# An antibody on the helical face of a DUF6809 protein

The surface we are looking at is built from helices. It has an acidic stretch, a hydrophobic patch beside it and, further along, a run of basic side chains. It belongs to our target, a DUF6809 family protein from Lachnospiraceae, and the binder covering it is an antibody Fv.

Target sequence: MKKASKKKSILKGIIDFGMYNTLEERLRNSPEYKKSRKRVGKALKKLDDLGLSEEQMDVIDDVLTVCNENAAIYGRKAYIQGFKDAIAMILEVAE

Starting antibody: VH: EVQLVQSGAEVKKPGSSVKVSCKASGYTSTNYRIHWVRQAPGQGLEWIGYILMSTGSTKYAQKFQGRVTLTSDKSTSTAYMELSSLRSEDTAVYYCARLRQLLGALYVWGQGTTVTVSS VL: DIQMTQSPSSLSASVGDRVTITCRASEHIFDGLSWYQQKPGKVPKLLIYNADNLLEGVPSRFSGSGSGTDFTLTISSLQPEDVATYYCQHYYNNIRTFGQGTRLEIK

A model of the two together, with the target as the first chain:
Amino acid sequence: MKKASKKKSILKGIIDFGMYNTLEERLRNSPEYKKSRKRVGKALKKLDDLGLSEEQMDVIDDVLTVCNENAAIYGRKAYIQGFKDAIAMILEVAE
Amino acid sequence: EVQLVQSGAEVKKPGSSVKVSCKASGYTSTNYRIHWVRQAPGQGLEWIGYILMSTGSTKYAQKFQGRVTLTSDKSTSTAYMELSSLRSEDTAVYYCARLRQLLGALYVWGQGTTVTVSS
Amino acid sequence: DIQMTQSPSSLSASVGDRVTITCRASEHIFDGLSWYQQKPGKVPKLLIYNADNLLEGVPSRFSGSGSGTDFTLTISSLQPEDVATYYCQHYYNNIRTFGQGTRLEIK
């Protein structure tokens, strides 16, 4: 565990590069993601069309903000776990 | 009614720092992002960065990375922008603006704070 | 960072003219683009969000279109009060960049 902290620092750099560069490039070229983004936009437009009060809009913004932050945490942890699983499989096969 | 009120004009010398405040009123939640935008005399708008008030999480434009620091005080609903190592080209009006998350856009703007950097 | 290029940099048109301002992103930004109006001596105001959604209270002569890399703001019939500088802004990947602006004047 303690020896992994320095390796974890190097690993963090590799993971950050992958998430902020490689993943974004793949998302720009993903038909599935483009379709999902369009569906989100349409849903948000329907919500806006309700003519909500400023107070109601503030509550909706709160919900959207916390949901987006939660999704970002999930995505980062899923990416890290996938990387760990790949390493674990390689080590098992090499035995 | 949501309003953003900024601190007053500043006159600074080159090499110094400036700290501009932006107080939000009419809204008690801290789950919002305050963005900072500047505009030099006769020039266009330039995005600096944002802070998420609830967590203090920040994002900066590459041009300002290392010179700008965004902070917040949740208890007073106030965001701060500090710009260091000032130069004459930092002379500008500095705006804060609140992101309306549903719209993905800057919806409420502060009145602006003029920062003048001169020797 | 994604670059935003507006054209034209300035234009002059008559009342009643149809005015078109374009904005091009250096990379695909989906529909993550907004348009702002800044009248002389005033703070910027949001006009259009998500490329083509008109903000409530903005006159219906304003419209937006486009997706991906090419976006357009149109004023169907120019009015004297539309004298302003217009900016696009992308908001993809939590980074925001303004176009350089388009100054619109009445002949």
């Amino acid at each position: 565990m303690k020896k992994a902290s320095k390796k974890k620092s190097i690993l963090k750099g590799i993971i950050d590069f992958g998430m902020y560069n490689t993943l974004e490039e793949r998302l720009r070229n993903s038909p599935e993601y483009k379709k999902s983004r369009k569906r989100v936009g349409k849903a948000l437009k329907k919500l806006d069309d309700l003519g909500l009060s400023e107070e109601q809009m503030d509550v909706i913004d709160d919900v959207l903000t916390v949901c987006n932050e939660n999704a970002a945490i999930y995505g980062r942890k899923a990416y890290i776990q996938g990387f760990k699983d790949a390493i674990a499989m390689i080590l098992e096969v090499a035995e | 009614e949501v309003q953003l009120v900024q601190s007053g004009a500043e006159v600074k010398k080159p090499g110094s720092s400036v700290k501009v405040s932006c107080k939000a009123s009419g809204y008690t939640s801290t789950n919002y992002r305050i963005h900072w935008v500047r505009q030099a005399p006769g020039q266009g708008l330039e995005w600096i960065g944002y802070i998420l008030m609830s967590t203090g999480s920040t994002k900066y434009a590459q041009k300002f990375q290392g010179r700008v620091t965004l902070t917040s005080d949740k208890s007073t609903s106030t965001a701060y922008m500090e710009l260091s190592s000032l130069r004459s080209e930092d002379t500008a009006v500095y705006y804060c603006a609140r992101l309306r998350q549903l719209l993905g856009a800057l919806y409420v703007w502060g009145q602006g704070t003029t920062v003048t950097v001169s020797s | 960072d994604i670059q935003m290029t507006q054209s034209p940099s300035s234009l002059s048109a008559s009342v009643g003219d149809r005015v078109t301002i374009t904005c091009r992103a250096s990379e695909h930004i989906f529909d993550g683009l907004s348009w702002y109006q800044q009248k002389p001596g005033k703070v910027p105001k949001l006009l259009i969000y998500n490329a083509d959604n008109l903000l409530e209270g903005v006159p219906s002569r304003f419209s937006g279109s486009g997706s991906g890399t090419d976006f357009t703001l149109t004023i169907s019939s120019l009015q004297p009060e539309d004298v302003a500088t217009y900016y696009c802004q992308h908001y993809y990947n939590n980074i925001r960049t303004f176009g350089q602006g388009t100054r619109l004047e009445i002949k």

Antibody residues carry HC or LC, for heavy or light chain, and are numbered sequentially along each chain. Residues without a prefix are the target's. Every structure here is computed, as is every verdict on binding; nothing is measured. We compare each mutant with the working design, the best one up to that point.

## 1. HC Tyr27Asn and HC Leu103His

With HC Tyr27Asn and HC Leu103His, predicted affinity falls. The tyrosine in CDR-H1 lies against Asp58 and hydrogen-bonds to that residue's backbone and to Asp62, whereas the shorter asparagine only grazes Glu55 and Asp58. In CDR-H3, the histidine gains a hydrogen bond to Asp48, which leucine hardly reaches. That gain apparently cannot cover the losses, which include links to Glu54, Thr65 and Glu69 elsewhere. We keep the starting design.

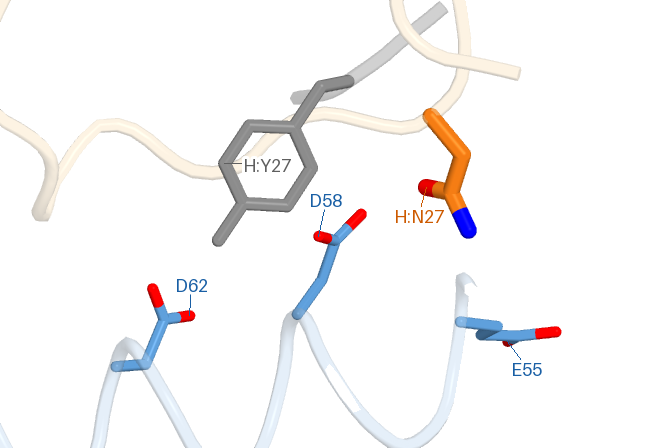
HC Tyr27Asn near Glu55, Asp58 and Asp62, with the old side chain gray, the new one orange and target residues blue. These views use one predicted model apiece and draw its polar contacts as dashes; a bond that most other predictions lack is treated as absent in the text.

## 2. HC Ser29Phe, HC Asn31Ser, HC Leu102Arg and HC Tyr107His

Combining HC Ser29Phe, HC Asn31Ser, HC Leu102Arg and HC Tyr107His is predicted to be harmful. HC Leu102, in CDR-H3, nestles against Leu44, Leu47, Asp48, Met57 and Leu64. Arginine keeps only Met57 and the backbone hydrogen bond to Asp61, plausibly because a charge suits this greasy patch poorly. The other mutated positions lose their hold on Asp62, Thr65 and Glu54, and the antibody shifts, so the blame cannot be placed on one mutation.

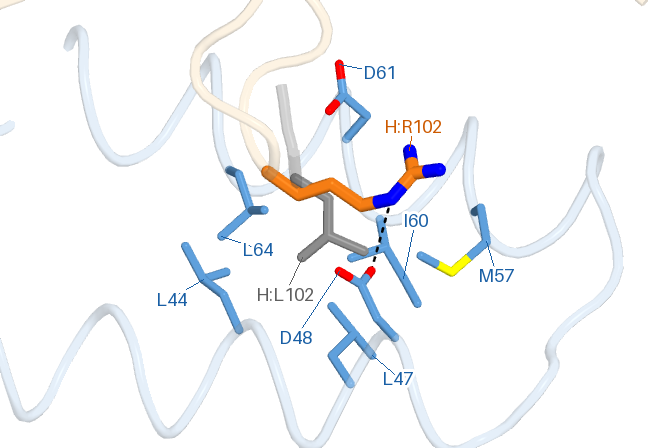
HC Leu102Arg among Leu44, Leu47, Met57 and Leu64.

## 3. HC Asn31Ser and HC Leu52Met

The mutant carrying HC Asn31Ser and HC Leu52Met is predicted to bind worse. In the working design, the asparagine rests against Asp62 and Thr65, and the CDR-H2 leucine against Glu69. The mutant cannot be placed reliably on the target, so we have no new contacts to explain the drop.

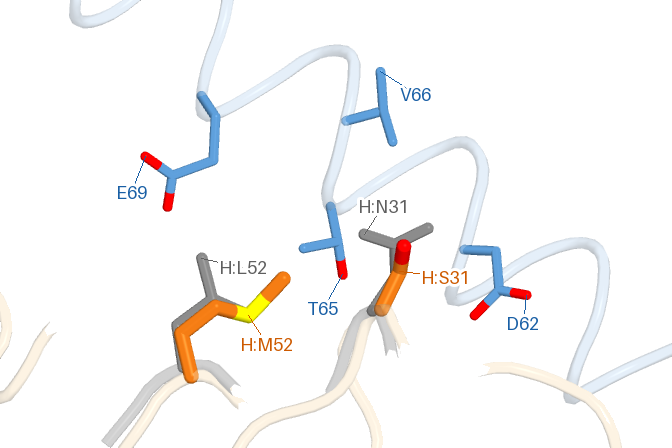
HC Asn31Ser and HC Leu52Met beside Asp62, Thr65, Val66 and Glu69.

## 4. HC Tyr27Phe and HC Arg100Leu

Make HC Tyr27Phe and HC Arg100Leu, and computed binding goes down sharply. Consider what is removed. HC Arg100, in CDR-H3, forms salt bridges with Glu54, Asp58 and Asp61, which leucine cannot do, and phenylalanine lacks the tyrosine's hydrogen-bonding hydroxyl. Losing the charge is a likely cause, but the mutations come together and the mutant's position on the target is uncertain.

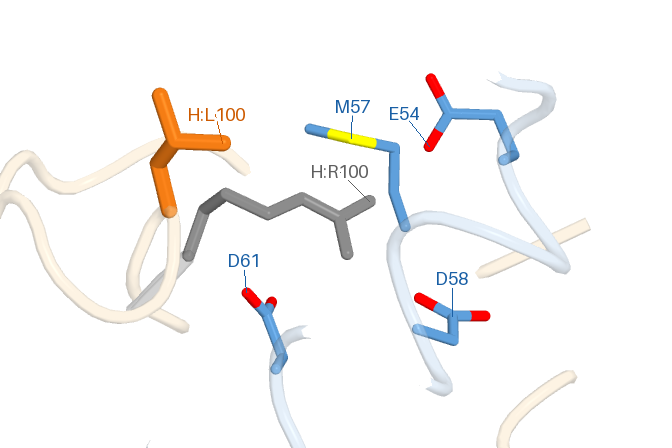
HC Arg100Leu, laid onto the earlier design's pose, with Glu54, Met57, Asp58 and Asp61.

## 5. HC Asn31Tyr and HC Tyr107Arg

HC Asn31Tyr with HC Tyr107Arg is predicted to be harmless, though no improvement. The new tyrosine retains Asp62 and Thr65, reaches Val66 and adds a backbone hydrogen bond with Thr65. At the end of CDR-H3, however, a hydrogen bond to Glu54 gives way to a glancing touch, despite arginine's complementary charge. Gain and loss may cancel, and the working design stays.

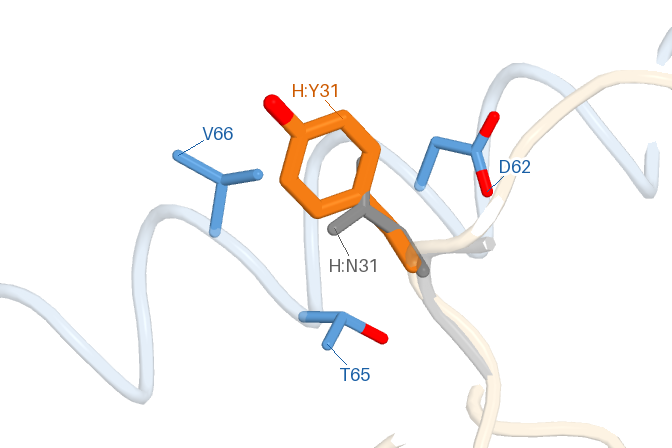
HC Asn31Tyr alongside Asp62, Thr65 and Val66.

## 6. HC Arg33Met and LC Asn53Asp

After HC Arg33Met and LC Asn53Asp, predicted affinity is about the same. This looks like a trade. Methionine gives up the CDR-H1 salt bridge to Glu69, while the aspartate in CDR-L2 makes one with Lys45, though it also sits near the like charge of Asp48. HC Tyr27 loses some contacts too. Neither mutation is kept.

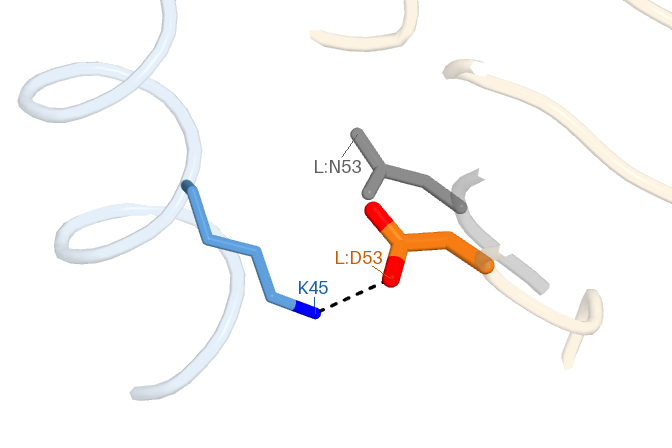
LC Asn53Asp next to Lys45.

## 7. HC Arg33Tyr and HC Tyr107Lys

With HC Arg33Tyr and HC Tyr107Lys, the modelled interaction gets stronger. Unlike the methionine we just saw, tyrosine keeps a link to Glu69, now a hydrogen bond, and lays its ring against Thr65. The lysine turns a hydrogen bond with Glu54 into a salt bridge. Arginine did not manage that, so geometry probably matters as well as charge. Either mutation could be responsible, and both enter the working design.

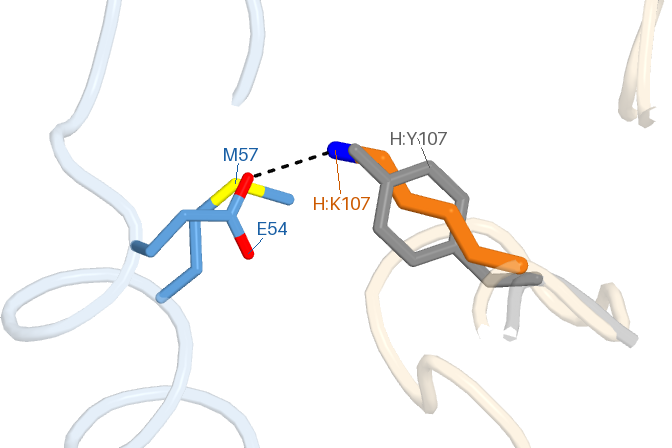
HC Tyr107Lys with Glu54 and Met57.

## 8. HC Leu103Tyr and LC Tyr92Trp

Adding HC Leu103Tyr and LC Tyr92Trp is predicted to be helpful. Where leucine only brushes Asp48, tyrosine leans on it and donates a hydrogen bond. In CDR-L3, tryptophan preserves the hydrogen bond to Glu24 and the packing against Glu24 and Arg28, while exchanging Arg37 for the target's Tyr33. Both sites seem to suit a broad ring with a hydrogen-bond donor. We carry the pair forward.

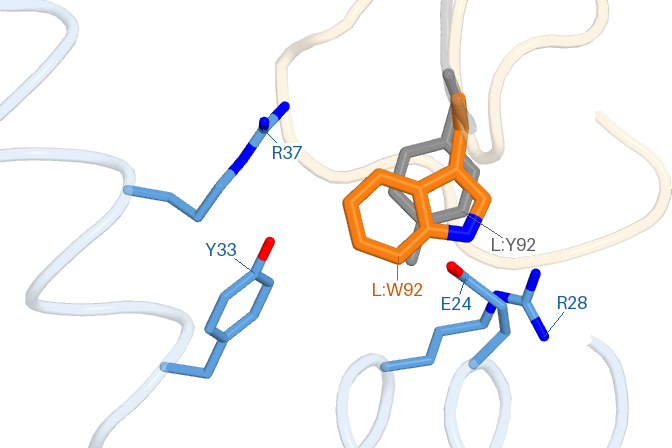
LC Tyr92Trp among the target's Glu24, Arg28, Tyr33 and Arg37.

## 9. HC Lys107Trp and LC Tyr49Phe

Computed binding goes down with HC Lys107Trp and LC Tyr49Phe. The lysine is by now only loosely touching Glu54, and tryptophan adds packing there but removes the positive charge. LC Tyr49, a framework residue, hydrogen-bonds to Asp48; phenylalanine cannot, and scarcely makes contact. These polar losses may outweigh the new contacts that nearby residues make with Met57.

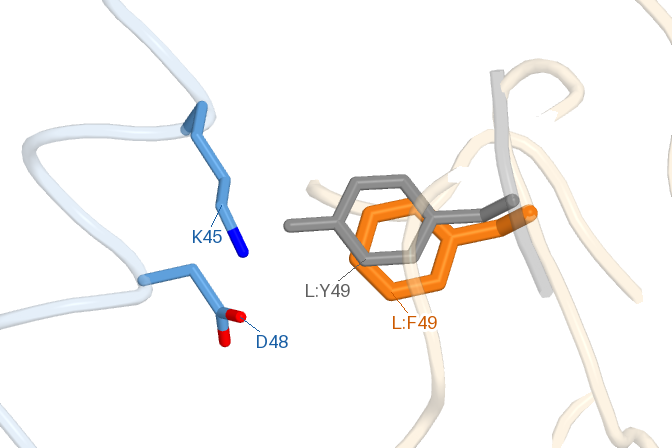
LC Tyr49Phe near Lys45 and Asp48.

## 10. HC Ser29Asn and HC Leu102Trp

HC Ser29Asn together with HC Leu102Trp weakens the modelled interaction. Asparagine still touches Asp62 but lacks serine's hydrogen bond. Tryptophan covers the hydrophobic patch and even reaches Ile60, yet loses Asp48 and the backbone hydrogen bond to Asp61. Perhaps the bulky ring keeps the loop from seating properly, although either mutation could account for the result.

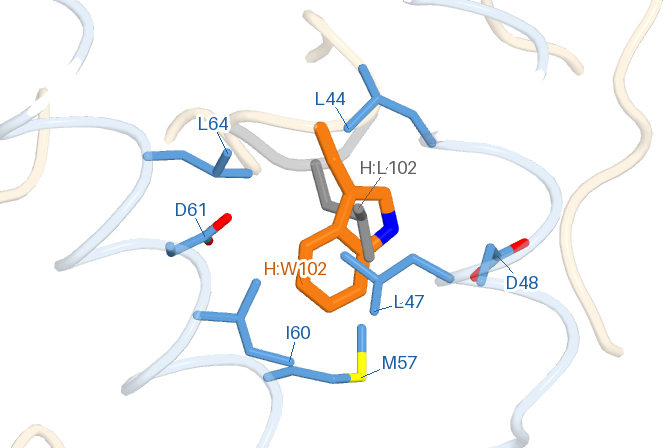
HC Leu102Trp with Leu44, Leu47, Met57, Ile60, Asp61 and Leu64.

## 11. HC Tyr27His, HC Ser29Thr, HC Arg98Met and HC Arg100Gly

The combination of HC Tyr27His, HC Ser29Thr, HC Arg98Met and HC Arg100Gly is predicted to bind far worse. It removes the CDR-H3 arginines that pair with Glu54, Asp58 and Asp61, and alters the CDR-H1 residues that hydrogen-bond to Asp62. No trustworthy pose emerges. As in mutant 4, we suspect the lost charge, but here too HC Tyr27 changes alongside it.

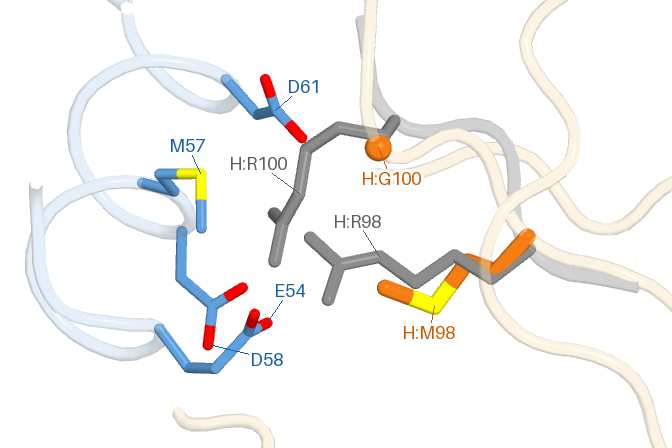
HC Arg100Gly and HC Arg98Met, laid onto the earlier design's pose, with Glu54, Met57, Asp58 and Asp61.

## 12. HC Asn31Ser, HC Tyr33Glu, HC Tyr103Leu and LC Trp92Tyr

Predicted affinity falls for HC Asn31Ser, HC Tyr33Glu, HC Tyr103Leu and LC Trp92Tyr. The last two undo mutant 8: the hydrogen bonds to Asp48 and Glu24 disappear, along with packing against Arg28 and the target's Tyr33. Serine loses asparagine's hydrogen bond to Asp62. Glutamate lets go of Thr65 and finds no lasting partner, possibly repelled by Glu69. The working design stands.

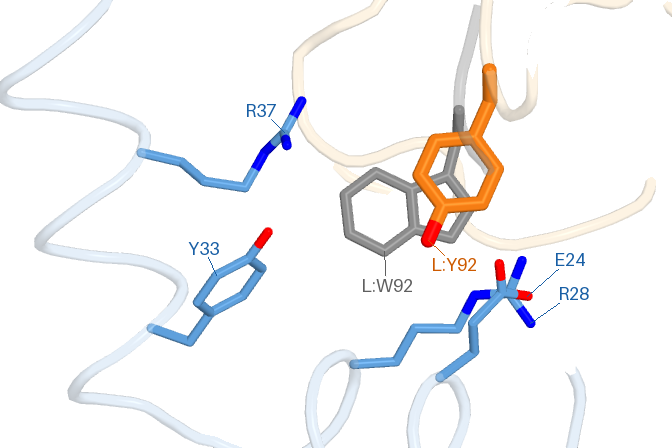
LC Trp92Tyr beside the target's Glu24, Arg28, Tyr33 and Arg37.

## 13. HC Tyr33Lys and LC Asn53Gln

Introducing HC Tyr33Lys and LC Asn53Gln is predicted to be harmful. Glutamine rests against Lys45 just as asparagine does. The visible loss is on the heavy chain, where lysine gives up the ring's contact with Thr65 and only skims Glu69. Packing may be worth more here than a loosely placed charge.

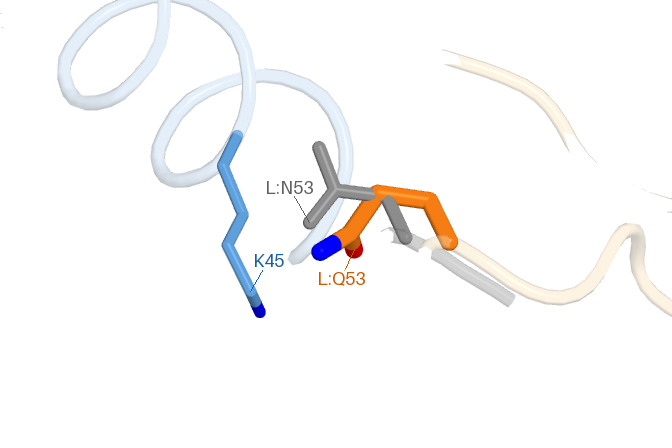
LC Asn53Gln against Lys45.

## 14. HC Asn31Ser, HC Leu102Met, LC Gly32Leu and LC Arg96Met

With HC Asn31Ser, HC Leu102Met, LC Gly32Leu and LC Arg96Met, predicted affinity rises. The flexible HC Met102 gives up Leu64 but keeps the rest of leucine's contacts, including the backbone hydrogen bond to Asp61. In CDR-L1, leucine reaches Arg37 where glycine offers nothing, and nearby residues gain contacts with Arg28, Lys34 and Arg37. That extra packing may explain the gain.

LC position 96 has no stable target contact before or after, so contacts cannot explain its role. HC Ser31 touches Asp62 without a hydrogen bond; having also appeared in weaker mutants, it may simply be tolerated. All four mutations join the working design.

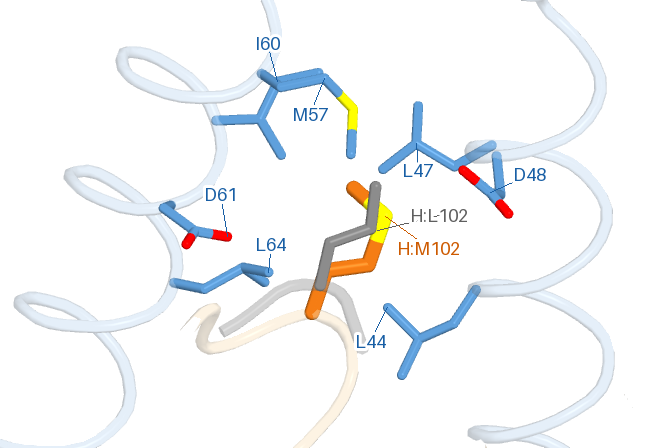
HC Leu102Met with Leu44, Leu47, Asp48, Met57, Asp61 and Leu64.

## 15. HC Ser57Asn and HC Arg98Lys

HC Ser57Asn and HC Arg98Lys leave computed binding essentially level. Lysine preserves the salt bridge to Asp58, suggesting that either positive side chain will serve. In CDR-H2, asparagine makes only a faint approach to Glu69, where serine has no firm contact. We keep neither.

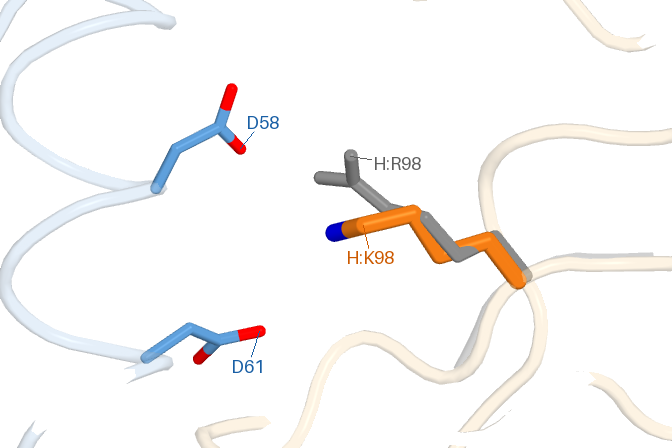
HC Arg98Lys facing Asp58 and Asp61.

## What this target wants

The best design is mutant 14, which also carries the mutations from mutants 7 and 8. It has a confidently modelled interface and is predicted to bind far better than the starting antibody.

Final antibody: VH: EVQLVQSGAEVKKPGSSVKVSCKASGYTSTSYYIHWVRQAPGQGLEWIGYILMSTGSTKYAQKFQGRVTLTSDKSTSTAYMELSSLRSEDTAVYYCARLRQMYGALKVWGQGTTVTVSS VL: DIQMTQSPSSLSASVGDRVTITCRASEHIFDLLSWYQQKPGKVPKLLIYNADNLLEGVPSRFSGSGSGTDFTLTISSLQPEDVATYYCQHYWNNIMTFGQGTRLEIK

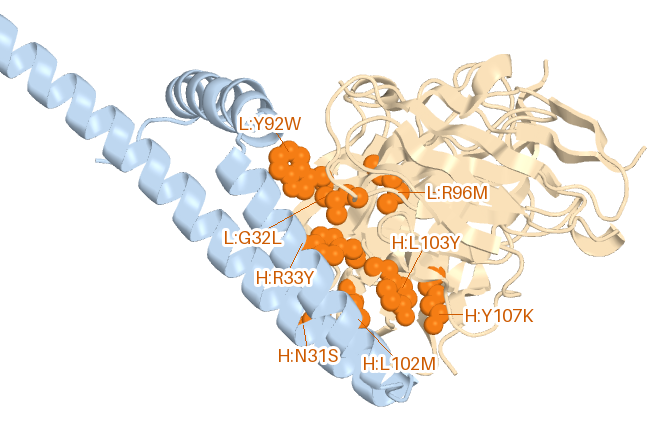
The final complex, with the target pale blue, the antibody pale orange and side chains that differ from the start as orange spheres.

Since the mutations always come in groups, our lessons about single positions are inferences. Against Glu54, Asp58 and Asp61, the predictions favor positive charge: arginine at HC 100, arginine or lysine at HC 98, and lysine at HC 107. Over Leu44, Leu47 and Met57, they favor leucine or methionine at HC 102, with its backbone bonded to Asp61.

Around that core, they favor side chains that can both touch and hydrogen-bond: HC Tyr27 and HC Ser29 at Asp62, HC Tyr103 and LC Tyr49 at Asp48, and HC Tyr33 by Thr65 and Glu69. On the basic stretch from Arg28 to Arg37, they favor broad packing from LC Phe30, LC Leu32 and LC Trp92, with LC Glu27 pairing with Arg28.

What to avoid, on these predictions, is above all removing the CDR-H3 positive charges. Be wary also of arginine or tryptophan at HC 102, glutamate or lysine at HC 33, and taking away the hydroxyls that reach Asp48 and Asp62.